# Side-chain swaps in an antibody Fv against a DUF2288 protein

The target was a DUF2288 domain-containing protein from a Porticoccaceae bacterium.

Target sequence: MDDLRDHLNLETGKISWRELQKHYAAGNVMAVCKGADLIEIAIAFHEDKRSRVESWLSDKTLFEIDDQLALKLHETDAEHWAVVIPPFVLVQET

Starting Fv, numbered sequentially along each chain: VH: EVQLVESGGGLMRPGGSLKLSCAASGFKFSIFWMSWVRQTPEKRLEWVAYINMDGSKQYYADTEKGRFTISRDNAKNTLYLQLSSLKIEDTAMYYCVREAFHFRLMDYWGQGTSVTVSS VL: DIKMTQSPSSMYASLGERVTFTCKASQDREIVLSWFQQRPGKSPKTLIYRVSNLFDGVPSRFSGSGSGQDYSLTISSLEYEDMGVYFCLQHSDYLFTFGGGTKLELK

Here is the predicted structure of the unmutated complex.
Amino acid sequence: MDDLRDHLNLETGKISWRELQKHYAAGNVMAVCKGADLIEIAIAFHEDKRSRVESWLSDKTLFEIDDQLALKLHETDAEHWAVVIPPFVLVQET
Amino acid sequence: EVQLVESGGGLMRPGGSLKLSCAASGFKFSIFWMSWVRQTPEKRLEWVAYINMDGSKQYYADTEKGRFTISRDNAKNTLYLQLSSLKIEDTAMYYCVREAFHFRLMDYWGQGTSVTVSS
Amino acid sequence: DIKMTQSPSSMYASLGERVTFTCKASQDREIVLSWFQQRPGKSPKTLIYRVSNLFDGVPSRFSGSGSGQDYSLTISSLEYEDMGVYFCLQHSDYLFTFGGGTKLELK
């Protein structure tokens, strides 16, 4: 069980908004608010824990980056932690 | 229970316009991507378009480029497809489809609404 | 665009038989593949997602496998309610492409 968490943690890397922007334009980015556990959410995606993912979307812990926020992140070239769960890239500001 | 009910289909002439609707219930509509898929008289399934949660991003199949517009109204739990410049090859059953957000799975389908384009 | 070719276009099988459907991608790319069942007169229903995962409520007699260009759906023991047309669907980037379908009929 913790093997998946360790694996995803090792697969998590840093990406600048500049690099992330291509994935955002393709509609493949889901953002995680600061303070939430990015790897726990990645595990839930991988294990298809639909009720958990729906709960996080409903309370905005997990969200789509709208155009307004994307402009702000572009202006600051904000750095993110990123983990890939196809077809999505899950991201969290550092 | 998830329900998707399409309406607005009909018999049209080439060059006409039509707006399809899909009433959604049984789930929180605003946190799901939505898609339109059509089934031709030859029974082929063709993806038409999809739209993100807040409706700000729309994506279309190349064959419908510029003629169709997907939209949504989250306050009314309704998905729309505006068909313009209709062609005979647009004849199909049009399905409203919910996409599971965490892997773009087409998980629930409506019963469809029929569009027939003929001269 | 990645094209999906399903073969055969139709098949006949008896109750209790093992049935395998095949779907071939035109390109060797990483794809996300799903399988759908359309019973006569009904809209499609999801069976399998991400190649091998059973959707909620799908009987365990269904299974999916494959990689690269070659993907399969198997019914281990055919039941009467399994009659219909089976479609595969690929998702790569932001495009969806359906296979042409395979119709399953009882002998």

All structures and effects on binding described here are computed predictions, not measurements.

## Trial 1: heavy-chain Asn52→Met and Phe103→Asp

Asn52, in CDR-H2, lay against target Glu64, while Phe103, in CDR-H3, grazed target Asp48, Pro86, Pro87 and Phe88. With both swaps, predicted affinity fell. Met52 still touched Glu64, but Asp103 placed a negative charge beside Asp48, and heavy-chain Asp54 came close to target Asp66. Repulsion is a plausible cause, although neither swap was tested alone.

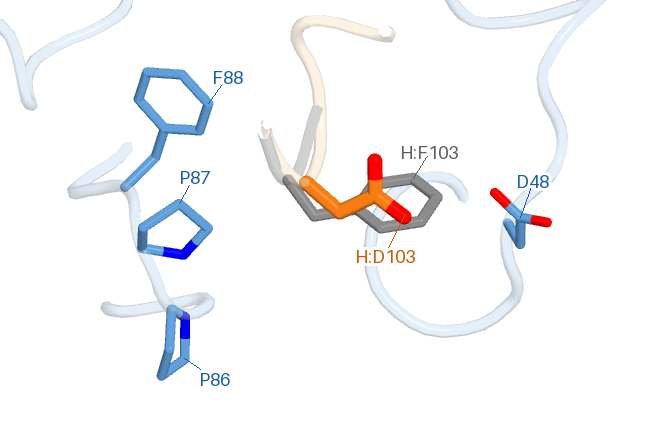
Heavy-chain Phe103→Asp, with the old side chain in gray, the new in orange, and target Asp48, Pro86, Pro87 and Phe88 in blue. Dashes in these pictures mark polar contacts in a single prediction; some don't hold up in repeat predictions, and the text doesn't count them.

## Trial 2: heavy-chain Phe103→Tyr

This swap added a hydroxyl to the same loosely engaged ring. Computed binding held level. Tyr103 hydrogen-bonded to the backbone of target Phe45, His46 and Asp48, while heavy-chain Phe101 traded target Glu54 for Met30. The new bonds may merely have repaid the cost of taking polar groups out of water.

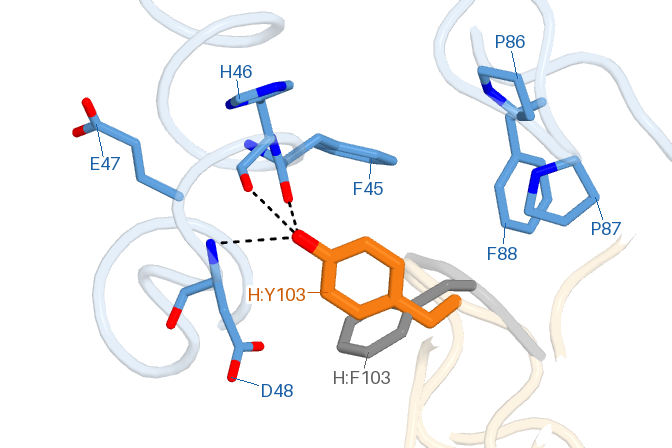
Heavy-chain Phe103→Tyr beside target Phe45 to Asp48 and Pro86 to Phe88.

## Trial 3: heavy-chain Trp33→Phe and Met53→Leu

Trp33, in CDR-H1, touched target Gly27 and hydrogen-bonded to Glu64. Met53, in CDR-H2, rested on target Leu57 and Glu64, bonding to the latter through its backbone. The predicted effect was neutral. Both new residues still touched Glu64 and the backbone bond survived, so the tryptophan's hydrogen bond appeared dispensable here.

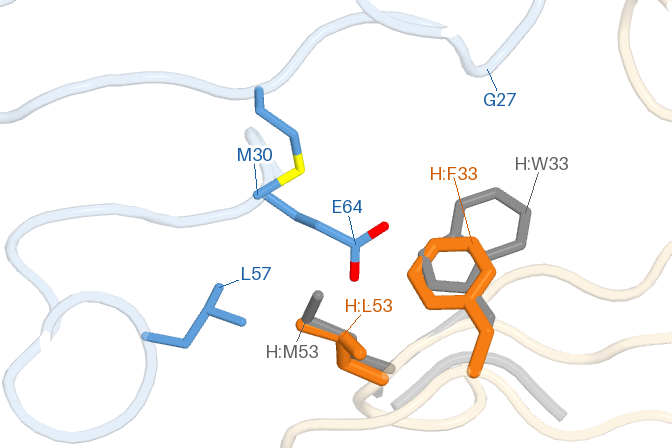
Heavy-chain Trp33→Phe and Met53→Leu with target Gly27, Met30, Leu57 and Glu64.

## Trial 4: heavy-chain Met53→Phe and Tyr59→Leu

A ring replaced the methionine lying on target Leu57 and Glu64, and leucine replaced the CDR-H2 tyrosine on target Ala26. Computed binding went down sharply. Phe53 lost Leu57 and the backbone bond to Glu64, Leu59 made no lasting contact, and the salt bridge from heavy-chain Lys57 to target Asp67 disappeared. Either swap could have loosened the loop's hold.

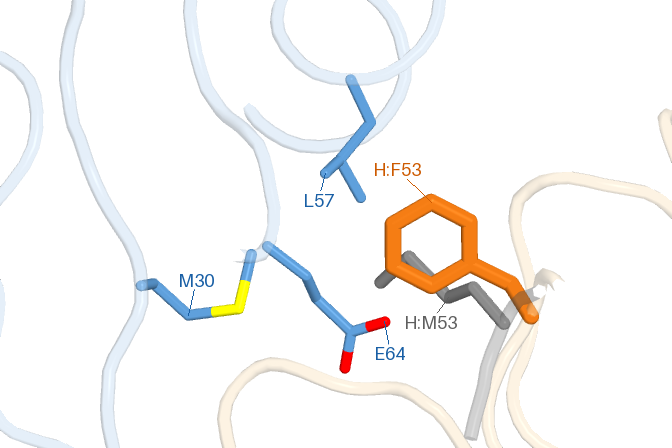
Heavy-chain Met53→Phe near target Met30, Leu57 and Glu64.

## Trial 5: heavy-chain Met53→Tyr and light-chain Glu30→Met

Met53, against target Leu57 and Glu64, was changed together with Glu30, a CDR-L1 residue that only brushed target Pro86. The variant was predicted to bind far worse, and its placement was too uncertain to assign contacts. Taken with trial 4, this suggested that position 53 accommodates rings poorly, though each ring came with a second swap.

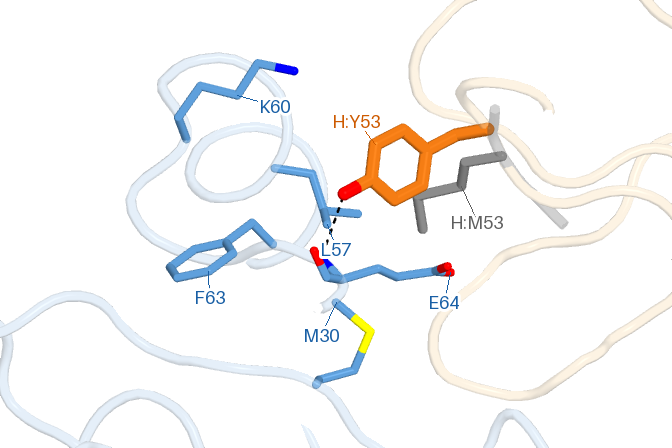
Heavy-chain Met53→Tyr among target Met30, Leu57, Lys60, Phe63 and Glu64.

## Trial 6: heavy-chain Asp107→Arg

Asp107, at the base of CDR-H3, had no persistent contact with the target. Reversing its charge had a strongly negative predicted effect. Arg107 made no stable contact either, so contacts did not explain the loss. Repulsion from nearby target Arg50 or a disturbed loop conformation were both possibilities.

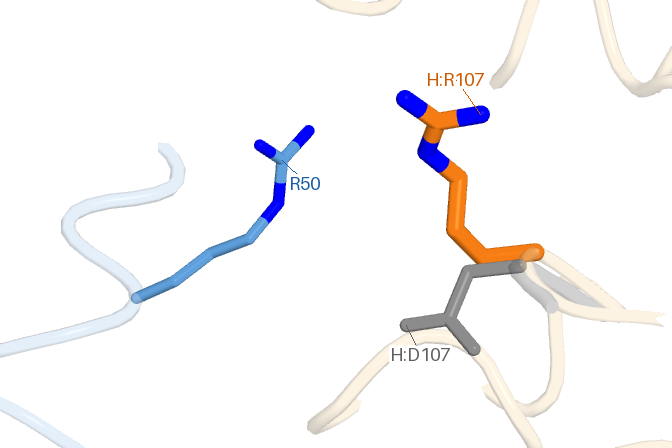
Heavy-chain Asp107→Arg and target Arg50.

## Trial 7: heavy-chain Arg104→Lys and light-chain Tyr94→Asp

Arg104, in CDR-H3, lay across target Pro87 and Phe88, and Tyr94, in CDR-L3, touched target Ala26. Predicted affinity scarcely moved. Lys104 kept both partners, presumably because it also has a long hydrocarbon stem, whereas Asp94 only skimmed Ala26 and Asn28. Heavy-chain Phe101 shifted from target Val53, Glu54 and Leu57 toward Phe88.

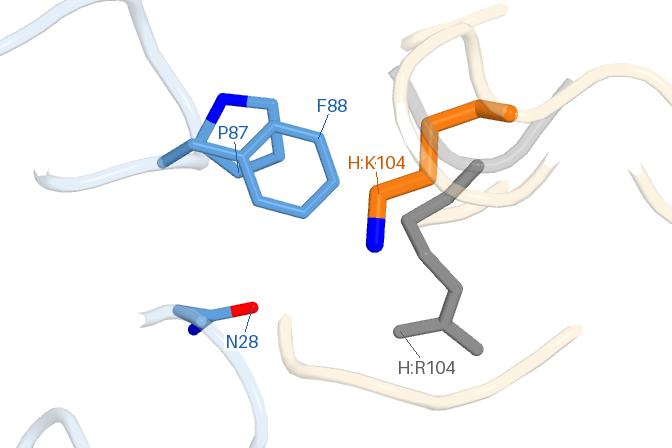
Heavy-chain Arg104→Lys with target Asn28, Pro87 and Phe88.

## Trial 8: heavy-chain Phe101→Leu and His102→Thr

In CDR-H3, Phe101 sat on the target helix bearing Val53, Glu54 and Leu57. His102 touched target Phe45, Asp48 and Arg50 and hydrogen-bonded to Asp48. Predicted affinity rose, and this design became the running best, with both swaps carried forward.

Leu101 settled among target Met30, Phe45, Leu57 and Phe88. Thr102 preserved the bond to Asp48 and touched Phe45 and Val53. The smaller side chains may have seated the loop better on this hydrophobic patch, but their contributions could not be separated.

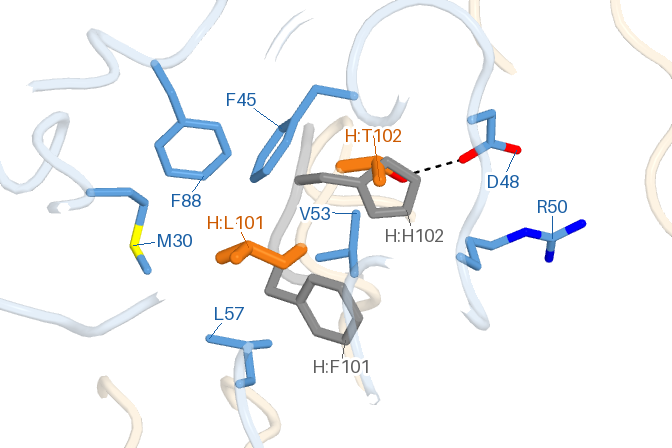
Heavy-chain Phe101→Leu and His102→Thr against target Met30, Phe45, Asp48, Arg50, Val53, Leu57 and Phe88.

## Trial 9: heavy-chain Ser56→Asn

Ser56, in CDR-H2, had no regular partner on the target. Computed binding was essentially that of the running best. Asn56 just reached target Asp66 and Asp67, probably too lightly to matter.

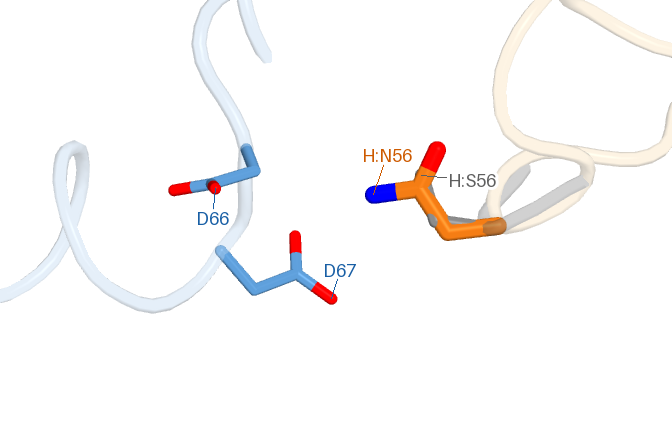
Heavy-chain Ser56→Asn near target Asp66 and Asp67.

## Trial 10: heavy-chain Trp33→Tyr and Leu101→Arg

In the running best, Trp33 hydrogen-bonded to target Glu64 and touched Phe88, while Leu101 occupied the hydrophobic patch. The pair of swaps left predicted affinity about the same. Tyr33 maintained the hydrogen bond, and Arg101 retained only target Leu57. Unless the swaps offset each other, leucine's broader packing was not essential.

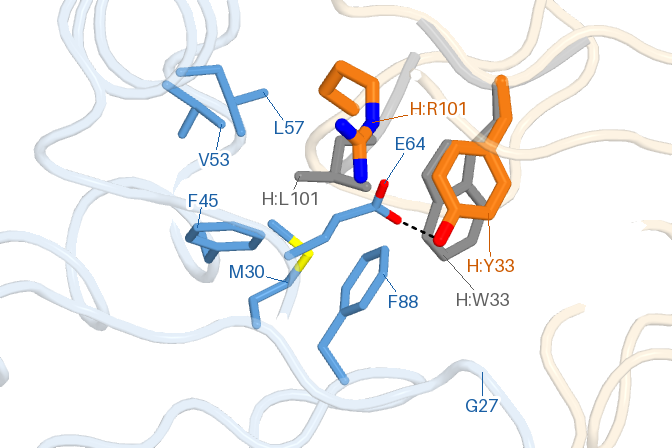
Heavy-chain Trp33→Tyr and Leu101→Arg with target residues including Met30, Phe45, Leu57, Glu64 and Phe88.

## Trial 11: heavy-chain Phe103→Tyr

The swap from trial 2 recurred in the running best, where Phe103 rested on target His46 and Asp48. Again the predicted effect was negligible. Tyr103 kept those contacts and bonded to the His46 backbone, which apparently offered little over hydration by water.

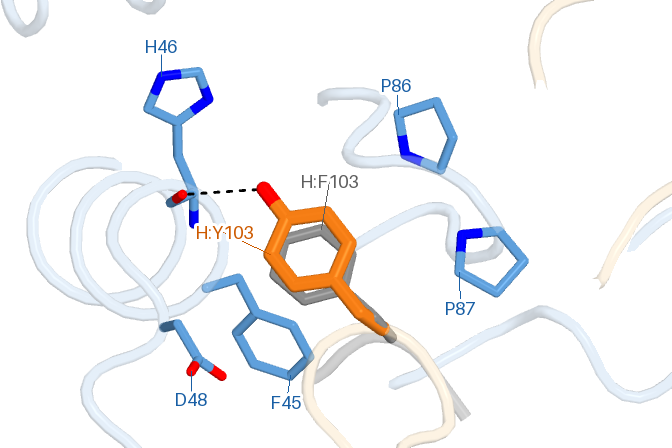
Heavy-chain Phe103→Tyr beside target Phe45, His46, Asp48, Pro86 and Pro87.

## Trial 12: heavy-chain Phe103→Ile and light-chain Tyr94→Ile

Isoleucine replaced both the ring on target His46 and Asp48 and the tyrosine now hydrogen-bonded to the backbone of target Ala26. The design was predicted to bind about as well as the running best. Ile103 only brushed target Pro87 and Phe88, Ile94 touched Ala26, and heavy-chain Arg104 gained a hydrogen bond to target Asn28. Neither ring seemed indispensable.

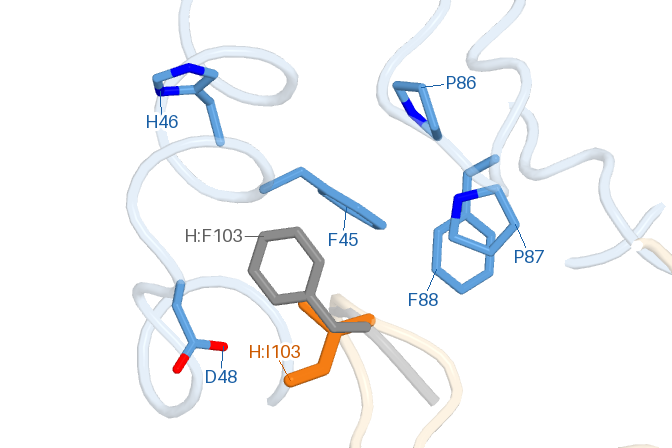
Heavy-chain Phe103→Ile with target Phe45, His46, Asp48 and Pro86 to Phe88.

## Trial 13: heavy-chain Lys57→Thr and Arg104→Asn

Lys57, in CDR-H2, touched target Tyr24 and formed a salt bridge with Asp67, while Arg104 lay on target Phe88. Predicted affinity fell steeply. The Fv adopted a different pose, with Thr57 barely reaching target Ala26 and Asn104 meeting target Glu19, Lys22 and His23. Losing both long, positive side chains probably removed anchors for the original orientation, though either loss might have dominated.

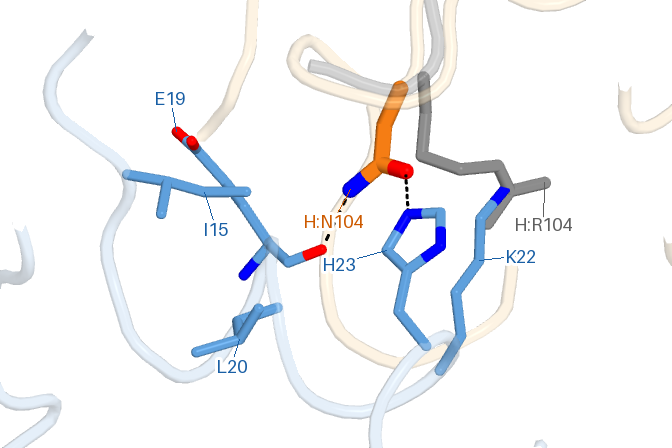
Heavy-chain Arg104→Asn near target Ile15, Glu19, Leu20, Lys22 and His23, with the old binder laid onto the new pose.

## Trial 14: heavy-chain Trp33→Phe and Thr102→Leu

Trp33 donated a hydrogen bond to target Glu64, and Thr102 donated one to target Asp48. Computed binding went down. Phe33 and Leu102 still touched those carboxylates but could not bond to them, and Phe33 also lost target Phe88. Since Phe33 had been tolerated in trial 3, suspicion fell more on Leu102, although that earlier design differed elsewhere.

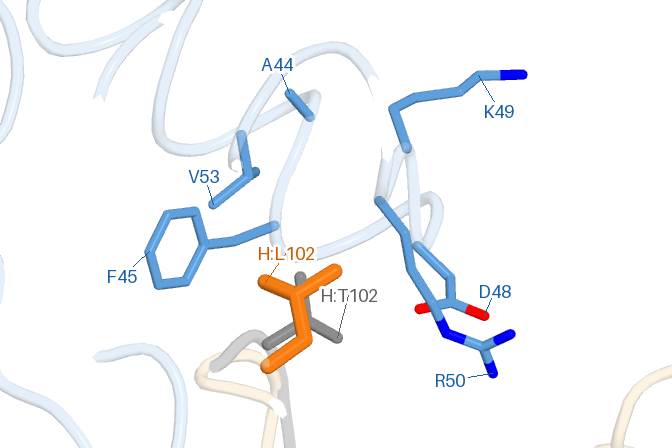
Heavy-chain Thr102→Leu among target Ala44, Phe45, Asp48, Lys49, Arg50 and Val53.

## Trial 15: light-chain Phe55→Glu

Phe55, in CDR-L2, made only glancing contact with target Arg50. The predicted effect of this single swap was positive, and it was carried forward into a new running best. Glu55 formed a salt bridge with Arg50, while light-chain Asp56 gave up its own. The gain probably came from a better-placed charge partner replacing a ring that did little.

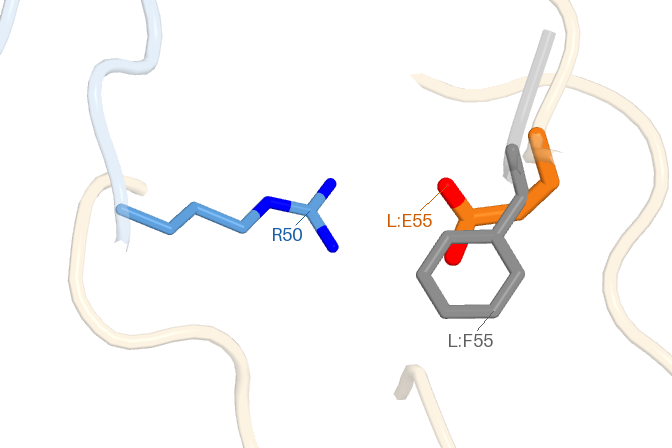
Light-chain Phe55→Glu and target Arg50.

## The final design

The best design overall combined heavy-chain Phe101→Leu and His102→Thr with light-chain Phe55→Glu. It was predicted to bind far better than the starting Fv, with a confidently modelled interface.

Final sequence: VH: EVQLVESGGGLMRPGGSLKLSCAASGFKFSIFWMSWVRQTPEKRLEWVAYINMDGSKQYYADTEKGRFTISRDNAKNTLYLQLSSLKIEDTAMYYCVREALTFRLMDYWGQGTSVTVSS VL: DIKMTQSPSSMYASLGERVTFTCKASQDREIVLSWFQQRPGKSPKTLIYRVSNLEDGVPSRFSGSGSGQDYSLTISSLEYEDMGVYFCLQHSDYLFTFGGGTKLELK

In this model, heavy-chain Asp107 also formed a salt bridge with target Arg50, consistent with the predicted cost of reversing its charge. Heavy-chain Leu101 lay on target Glu54 and Leu57, so its placement varied between models.

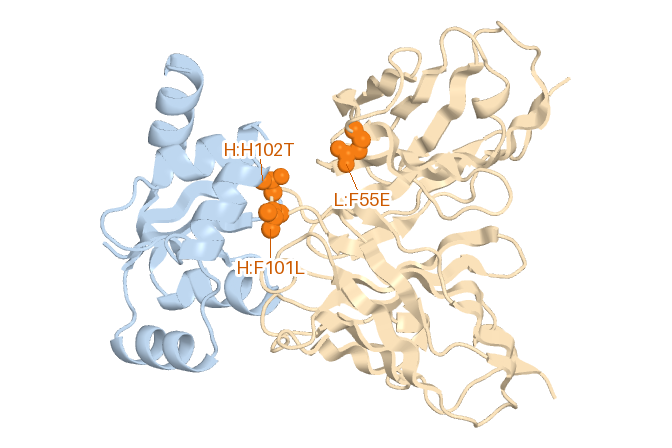
The final complex, with the target in pale blue, the binder in pale orange and the changed side chains as orange spheres.

## What the predictions favor for this target

The predictions favored acidic partners for target Arg50, at light-chain 55 and heavy-chain 107. Target Asp48 appeared best served by a hydrogen-bond donor at heavy-chain 102, with threonine there and leucine at 101 the preferred pair. Light-chain Tyr49 and Arg50 supported this region by bonding to target Asp48 and the His46 backbone.

Around target Leu57 and Glu64, the models suited methionine or leucine at heavy-chain 53 and accepted each aromatic tried at heavy-chain 33, at least in some combinations. They also favored keeping heavy-chain Lys57 opposite target Asp67, Tyr59 by target Ala26, and arginine or lysine at 104 over target Pro87 and Phe88. Heavy-chain 56 and light-chain 94 were permissive, as was heavy-chain 103 toward uncharged residues.

The clearest thing to avoid was arginine at heavy-chain 107. On the weaker evidence of paired swaps, the predictions also disfavored, in the heavy chain, rings at 53, leucine at 102, an acid at 103, and short neutral residues at both 57 and 104.